Side-chain replacements in a minibinder against a clostridial KOW domain-containing protein

The target was a KOW domain-containing protein from Clostridia.

Target sequence: MVEFKEAGLVKSLAGHDKNELYIIISVQGEYVYLSDGRKHPLSKQKRKNRKHLQLIHEHDETLRKKLTEGAAVRDEEIAGFIRSRRQ

Starting binder sequence: QDIEDEIENAADDMLADIDMAAMLQAVEEGGGEELAEAIIAQYEQMYEQQEEPEGESEEARFRRRLRRYIRYQLRNYRRELREARRARRAQ

Here is the predicted structure of the unmutated complex.
């Protein structure tokens, strides 16, 4: 079963940001904190209940390692990963 | 700007019992769409029957925007379920 973990790619299921893609930055209980490296940069993360998100893909392994280990991650890395996954 | 984030967070909290991810998964597996739509419609009815907050206070304005946003989100949920059913049947 795929789990909500750091660097996971998710899609919003409704609201103003329906179908927008985010990367999971951290998980706290039912809630996840998200960034897209643009409108919601790492300094202004969005919070959403996991029940309102769909996991699209497993995580980028390099990005997950950085987030898990506390290494520096830049907004451009997040936005670039999301852009590579759009069609 | 911060008020919009507060409205979105409040709506997300108020609708936390709606497990949209599980409902979509059930529809993709070939079941549950009618039940899921009935649950969403029940929530829509509940918020439609709710008295609209009156006044010009900051709290009243926040509550009116929150109610409008929740009703908008519930309509989106129903649309997502129908789209998922349609996508499954096209395969």
């Amino acid at each position: 079963m795929v789990e909500f973990k750091e660097a996971g790619l998710v899609k919003s299921l409704a609201g103003h940001d329906k179908n927008e893609l985010y990367i999971i930055i951290s998980v706290q209980g039912e809630y996840v904190y998200l960034s897209d490296g643009r409108k919601h940069p790492l300094s202004k993360q969005k919070r959403k209940n996991r029940k309102h998100l769909q996991l699209i893909h497993e995580h980028d392994e390099t990005l997950r390692k950085k987030l898990t280990e506390g290494a520096a991650v830049r907004d451009e890395e997040i936005a670039g990963f999301i852009r590579s996954r759009r069609q | 700007q911060d008020i919009e984030d507060e409205i979105e967070n409040a709506a997300d909290d108020m609708l936390a019992d709606i497990d949209m991810a599980a409902m979509l998964q059930a529809v993709e597996e070939g079941g549950g769409e009618e039940l899921a739509e009935a649950i969403i419609a029940q929530y829509e009815q509940m918020y439609e029957q709710q008295e609209e907050p009156e006044g010009e206070s900051e709290e009243a304005r926040f509550r009116r925007r929150l109610r409008r946003y929740i009703r908008y989100q519930l309509r989106n949920y129903r649309r997502e379920l129908r789209e998922a059913r349609r996508a499954r049947r096209a395969q």

All structures and binding effects described here, however plausible, were computed rather than measured.

The first variant combined A21S in binder helix 2 with Y69I in helix 4. Ala21 had rested against target Lys51 and shared a backbone hydrogen bond with it, while Tyr69 had lain against target His16. Predicted affinity was essentially unchanged, and the starting design remained the template for further replacements. Ser21 kept the hydrogen bond without the packing, and Ile69 still contacted His16, suggesting that these side chains could stand in for the originals.

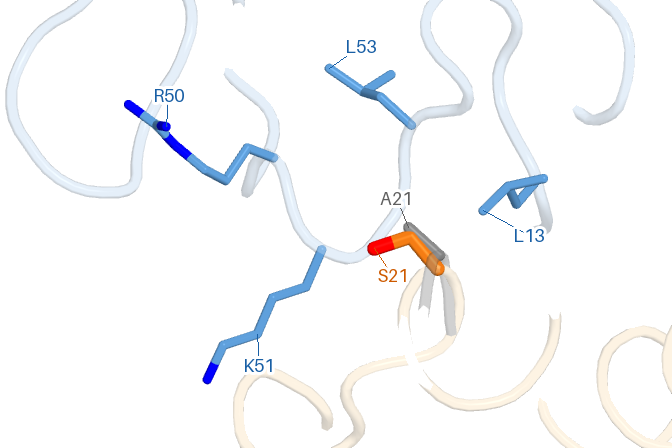
A21S near target Leu13, Arg50, Lys51 and Leu53, with the old side chain in gray, the new one in orange and target residues in blue. The close-ups each come from a single predicted structure, whose polar contacts are dashed; the description keeps to bonds found in a majority of the models.

Y77F removed the hydroxyl from Tyr77, a helix 4 residue that had packed against target Ala14. Predicted affinity increased greatly, and this variant became the template. Phe77 only grazed target Leu13, and binder Leu24 lost its packing there, but binder Met20 gained contacts with target Ala14 and His52. The benefit may therefore have been indirect, with removal of the polar group letting Met20 settle more fully onto the target.

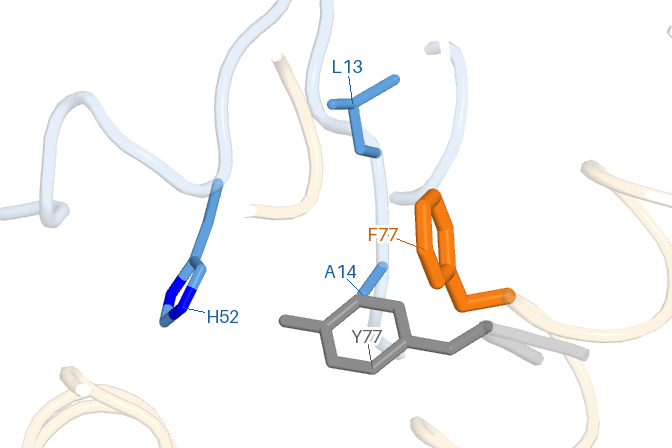
Y77F with target Leu13, Ala14 and His52.

A16I enlarged a residue in the loop between binder helices 1 and 2, where the backbone of Ala16 had hydrogen-bonded to target Lys51. The variant was expected to be a much weaker binder and was set aside. It could not be placed reliably on the target, so its contacts were unknown. A branched side chain may have been incompatible with the loop's shape or the space around it.

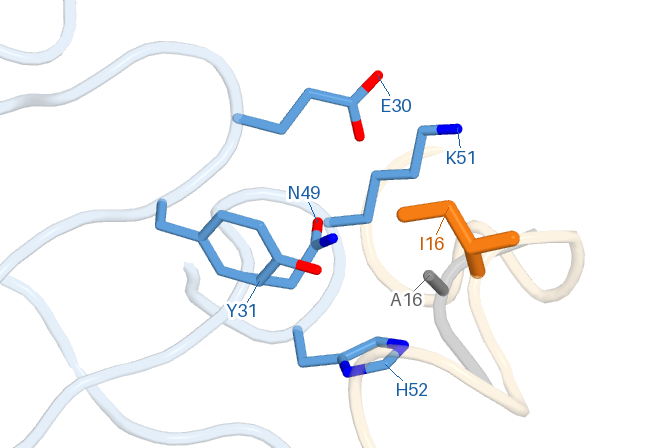
A16I with target Glu30, Tyr31, Asn49, Lys51 and His52.

Q25W introduced a large aromatic group into helix 2, where Gln25 had made no persistent target contact. Predicted affinity decreased, and Gln25 was retained. Trp25 also found no lasting partner. Binder Asp2, Leu24 and Gln73 gained contacts with target Lys44, Leu13 and Gly15, respectively, but binder Met20 lost its packing against target Ala14 and His52. That loss may have outweighed the gains.

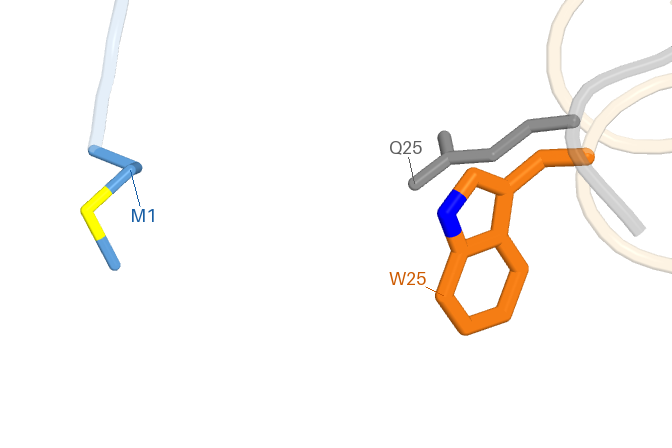
Q25W with target Met1.

Y69H exchanged one ring for another. In the template, Tyr69 lay against target Gly15 and His16 and hydrogen-bonded to the His16 backbone. Predicted affinity was lower, so the replacement was not kept. His69 packed against His16 and hydrogen-bonded to it, but no longer covered Gly15. Elsewhere, binder Asp5 gained a salt bridge to target Lys44, while binder Glu8 approached the similarly charged target Asp17. The smaller, more polar ring probably covered this target loop less well.

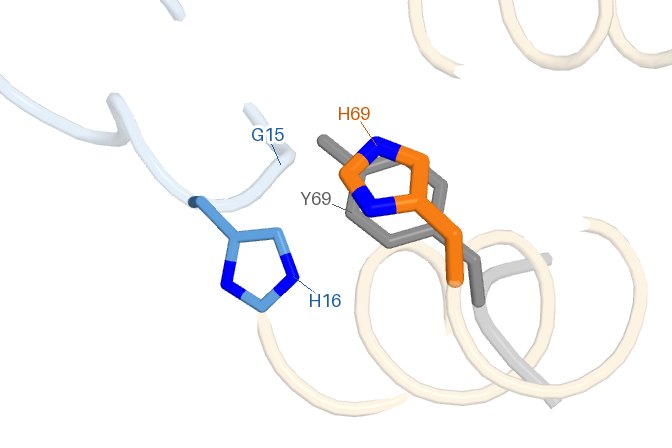
Y69H with target Gly15 and His16.

D19A and L24Q were made together. Asp19 in the binder loop had leaned on target Lys51, and Leu24 in helix 2 had brushed target Leu13 and Gln54. Predicted affinity decreased sharply, and neither replacement was adopted. No dependable model of the complex emerged. Removing a negative charge beside Lys51 or making position 24 polar could each have been responsible.

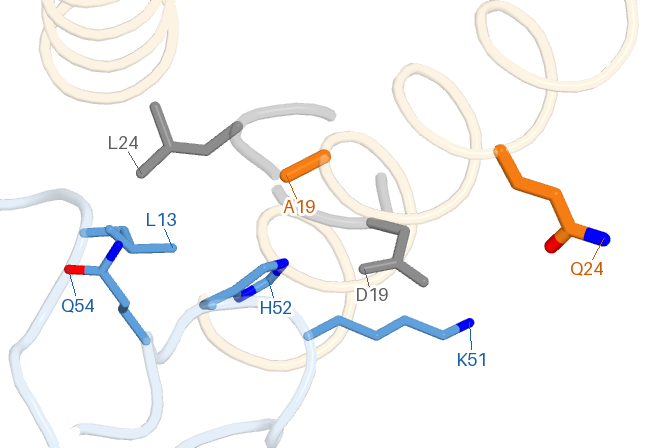
D19A and L24Q, overlaid on the template's pose, with target Leu13, Lys51, His52 and Gln54.

The next variant paired D19T with Y69E, altering both the aspartate beside target Lys51 and the tyrosine over target Gly15 and His16. Its predicted affinity was much lower, and the template stood. The binder took up a different orientation, in which Thr19 hydrogen-bonded to the backbone of target Gly15 and Glu69 had no stable contact. Disturbing both sites may have undermined the original arrangement, although their contributions could not be separated.

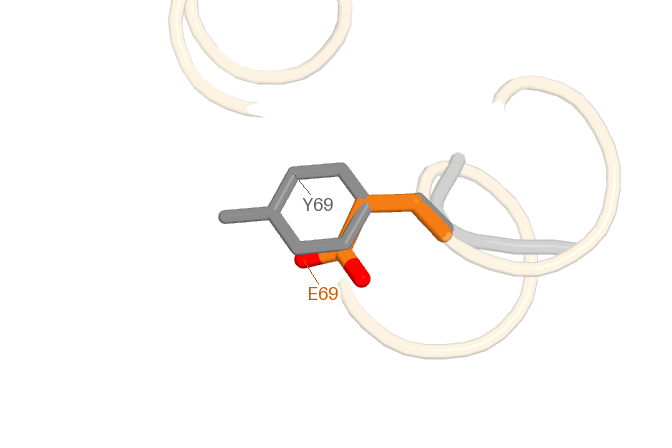
Y69E, with the template binder overlaid on the new pose and no target residue near enough to be drawn.

N76E and R79T changed the part of helix 4 facing target Lys18. The backbone of Asn76 had hydrogen-bonded to that lysine, and Arg79 had held a positive charge close to it. This variant was expected to be a weaker binder and was dropped. Glu76 formed a salt bridge with Lys18, and Thr79 made no consistent contact. The charges appeared better matched, so the contacts did not explain the result.

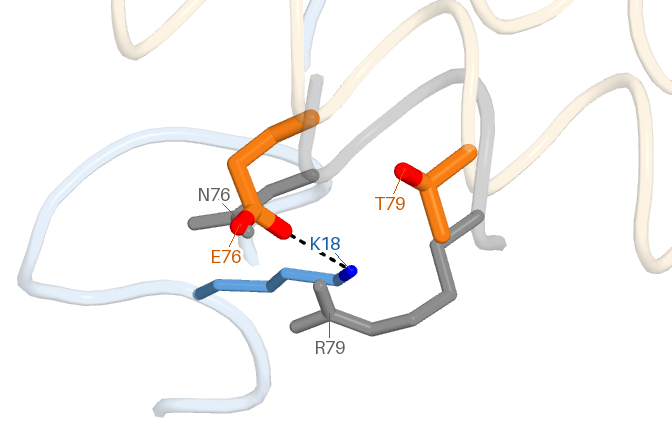
N76E and R79T with target Lys18.

N76S shortened the same asparagine, whose backbone had bonded to target Lys18, and left binder Arg79 in place. Predicted affinity was higher, and Ser76 entered the template. It hydrogen-bonded to the backbone of target Gly15 and packed against Lys18. Binder Leu24 and Phe77 now packed against target Leu13, and binder Glu28 hydrogen-bonded to target Gln54. Serine may have allowed a closer fit than either asparagine or glutamate.

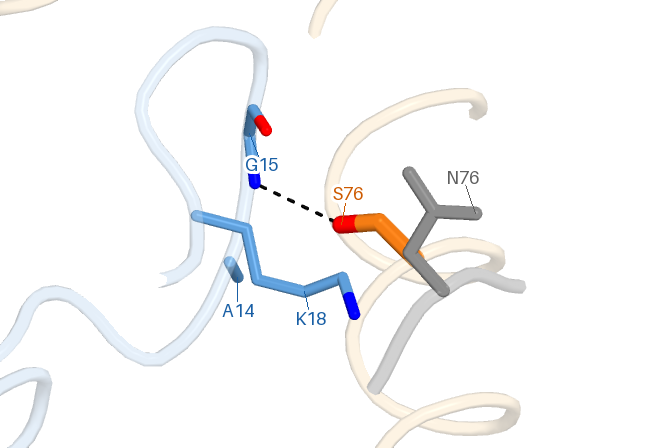
N76S with target Ala14, Gly15 and Lys18.

A16G removed the methyl group from the loop alanine whose backbone bonded to target Lys51. A large decrease in predicted affinity followed, and Ala16 was kept. The bound arrangement was too uncertain to interpret. Glycine can form the same backbone bond but may have left the loop too flexible. Together with A16I, this suggested a need for a small side chain that still restrains the backbone.

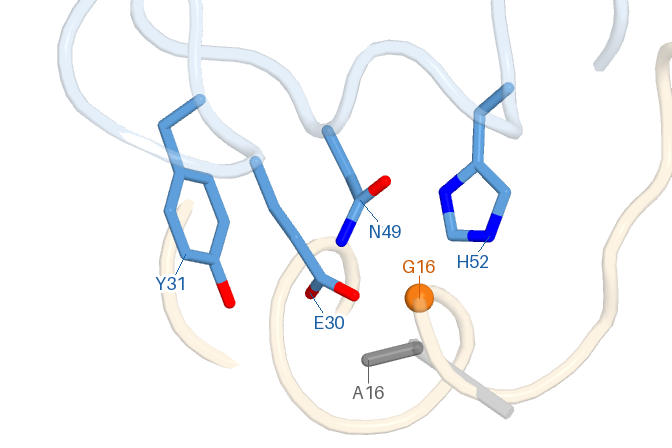
A16G, overlaid on the template's pose, with target Glu30, Tyr31, Asn49 and His52.

In helix 1, D12G deleted a side chain that had packed against target Lys48 and Asn49 and hydrogen-bonded to the Asn49 backbone and to target His52. Predicted affinity was far lower, and the variant was discarded. Gly12 retained only a glancing contact with His52. More distant interactions also disappeared, including those of binder Glu28 with target Gln54 and binder Glu80 with target Lys11. Asp12 probably served as a polar anchor, and glycine may also have loosened the helix.

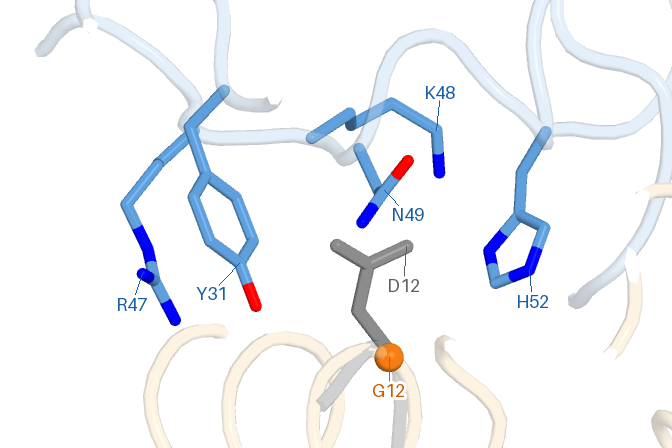
D12G with target Tyr31, Arg47, Lys48, Asn49 and His52.

E8L in helix 1 and E83K in helix 4 replaced glutamates that had formed salt bridges with target Lys46 and Lys18, respectively. Predicted affinity decreased greatly, so both glutamates stayed. Leu8 scarcely reached target His16 and Lys46, and Lys83 put a positive charge near Lys18. Binder Met20 lost its packing against target Ala14 and His52, which binder Phe77 took up. Poorer charge complementarity was a likely cause, but neither replacement was tested alone.

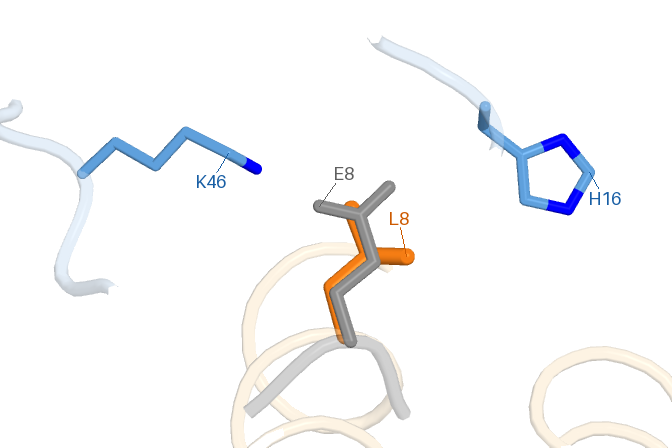
E8L with target His16 and Lys46.

M14A in helix 1 was combined with Q73M in helix 4. Binder Met14 had lacked a steady target partner, whereas Gln73 had rested on target Ala14 and Gly15. The variant was expected to be a stronger binder, and both replacements were carried forward. The new alanine likewise made no lasting contact, Met73 packed against target Ala14, and the salt bridge from binder Glu83 to target Lys18 was lost. Methionine may have suited this nonpolar patch, or alanine may have steadied helix 1, but the contacts offered no clear explanation.

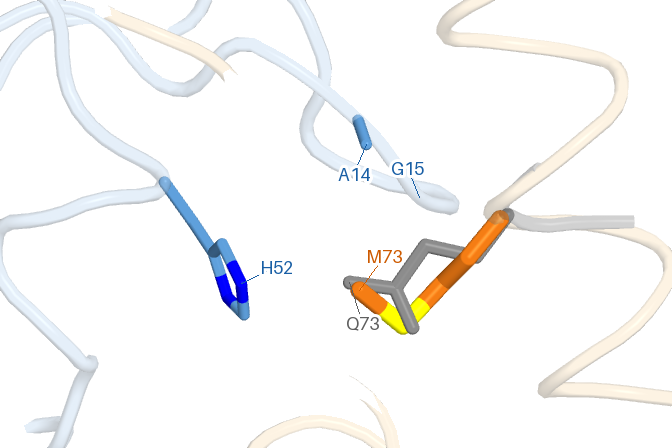
Q73M with target Ala14, Gly15 and His52.

D19Y placed an aromatic ring at the loop position where aspartate had lain against target Lys51. Predicted affinity was much lower, and the template was unchanged. No reliable binding geometry was obtained. Every variant lacking Asp19 had fared similarly, and this one isolated the position. A short, acidic side chain may have been needed to complement Lys51 or to shape the turn into helix 2.

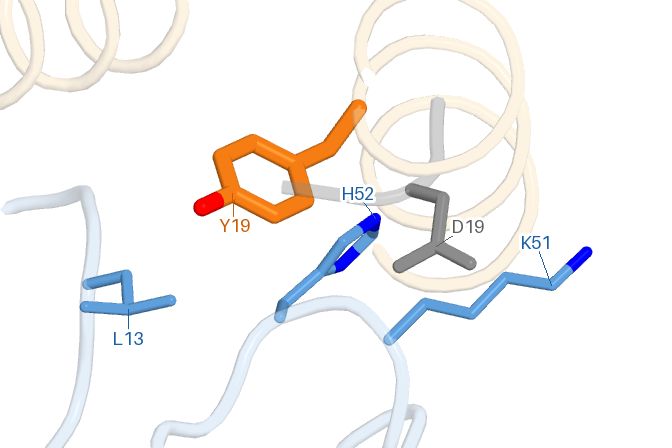
D19Y, overlaid on the template's pose, with target Leu13, Lys51 and His52.

M20I was tested with the reversion M73Q. Met20 had packed against target Leu13, Ala14 and His52 and shared a backbone hydrogen bond with target Lys51, while Met73 had contacted target Ala14. Predicted affinity decreased, and both methionines were retained. Ile20 kept its predecessor's interactions except that with target Ala14, which Gln73 still touched. Helix 4 contacts shifted: binder Ser76 and Phe77 gained packing against that alanine, but binder Tyr69 and Ser76 lost their hydrogen bonds to the target backbone. Branched isoleucine may have fitted less well than flexible methionine, although the reversion could also have contributed.

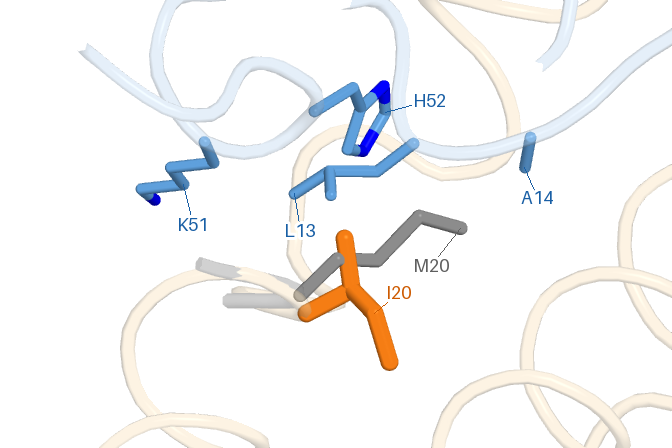
M20I with target Leu13, Ala14, Lys51 and His52.

I18R introduced a long, charged side chain into the binder loop, where the backbone of Ile18 had hydrogen-bonded to target His52. This variant was expected to be a far weaker binder and was not kept. Its position on the target could not be established. Arginine may have been repelled by target Lys51, or isoleucine may have been needed to hold the loop in shape.

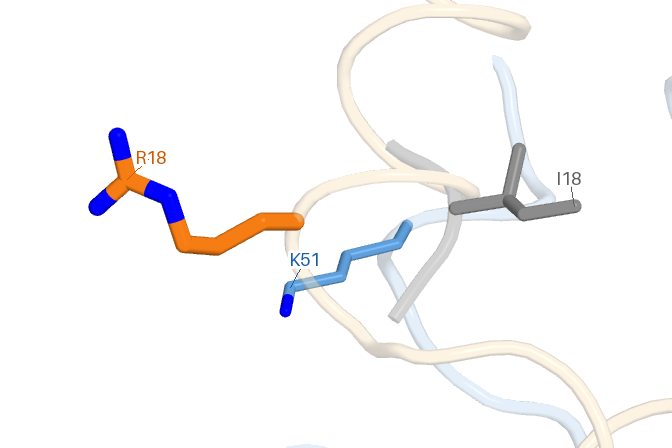
I18R, overlaid on the template's pose, with target Lys51.

The best design overall carried M14A, Q73M, N76S and Y77F. Its predicted affinity was much higher than that of the starting design, and its interface was modelled with confidence.

Final binder sequence: QDIEDEIENAADDALADIDMAAMLQAVEEGGGEELAEAIIAQYEQMYEQQEEPEGESEEARFRRRLRRYIRYMLRSFRRELREARRARRAQ

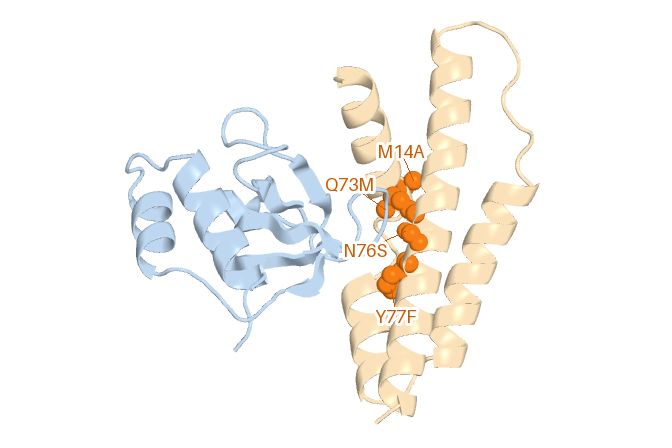
The final complex, with the target in pale blue, the binder in pale orange and side chains that differ from the start as orange spheres.

Taken together, the predictions favored a binder that met the target's basic stretch from Lys46 to His52 with acidic side chains and a well-defined loop. On the binder, this meant Asp12 against target Lys48, Asn49 and His52, Asp19 beside target Lys51, and probably Glu8 opposite target Lys46. Binder Asp13 paired with target Arg47 but was never varied. Binder Ala16 and Ile18 bonded through their backbones, yet their side chains mattered, with alanine preferred to glycine or isoleucine at 16 and isoleucine preferred to arginine at 18.

Around target Leu13 to His16, the predictions favored mostly nonpolar binder residues: Phe77 rather than tyrosine, probably methionine at 20 and 73, and tyrosine or possibly isoleucine at 69, along with a small hydrogen-bonding serine at 76. They disfavored glycine at 12, every tested change at 16, 18 and 19, tryptophan at 25 and histidine at 69. An added salt bridge to target Lys18 did not ensure higher predicted affinity, which appeared to depend more on preserving the binder loop and its acidic anchors while packing closely around target Leu13 and Ala14.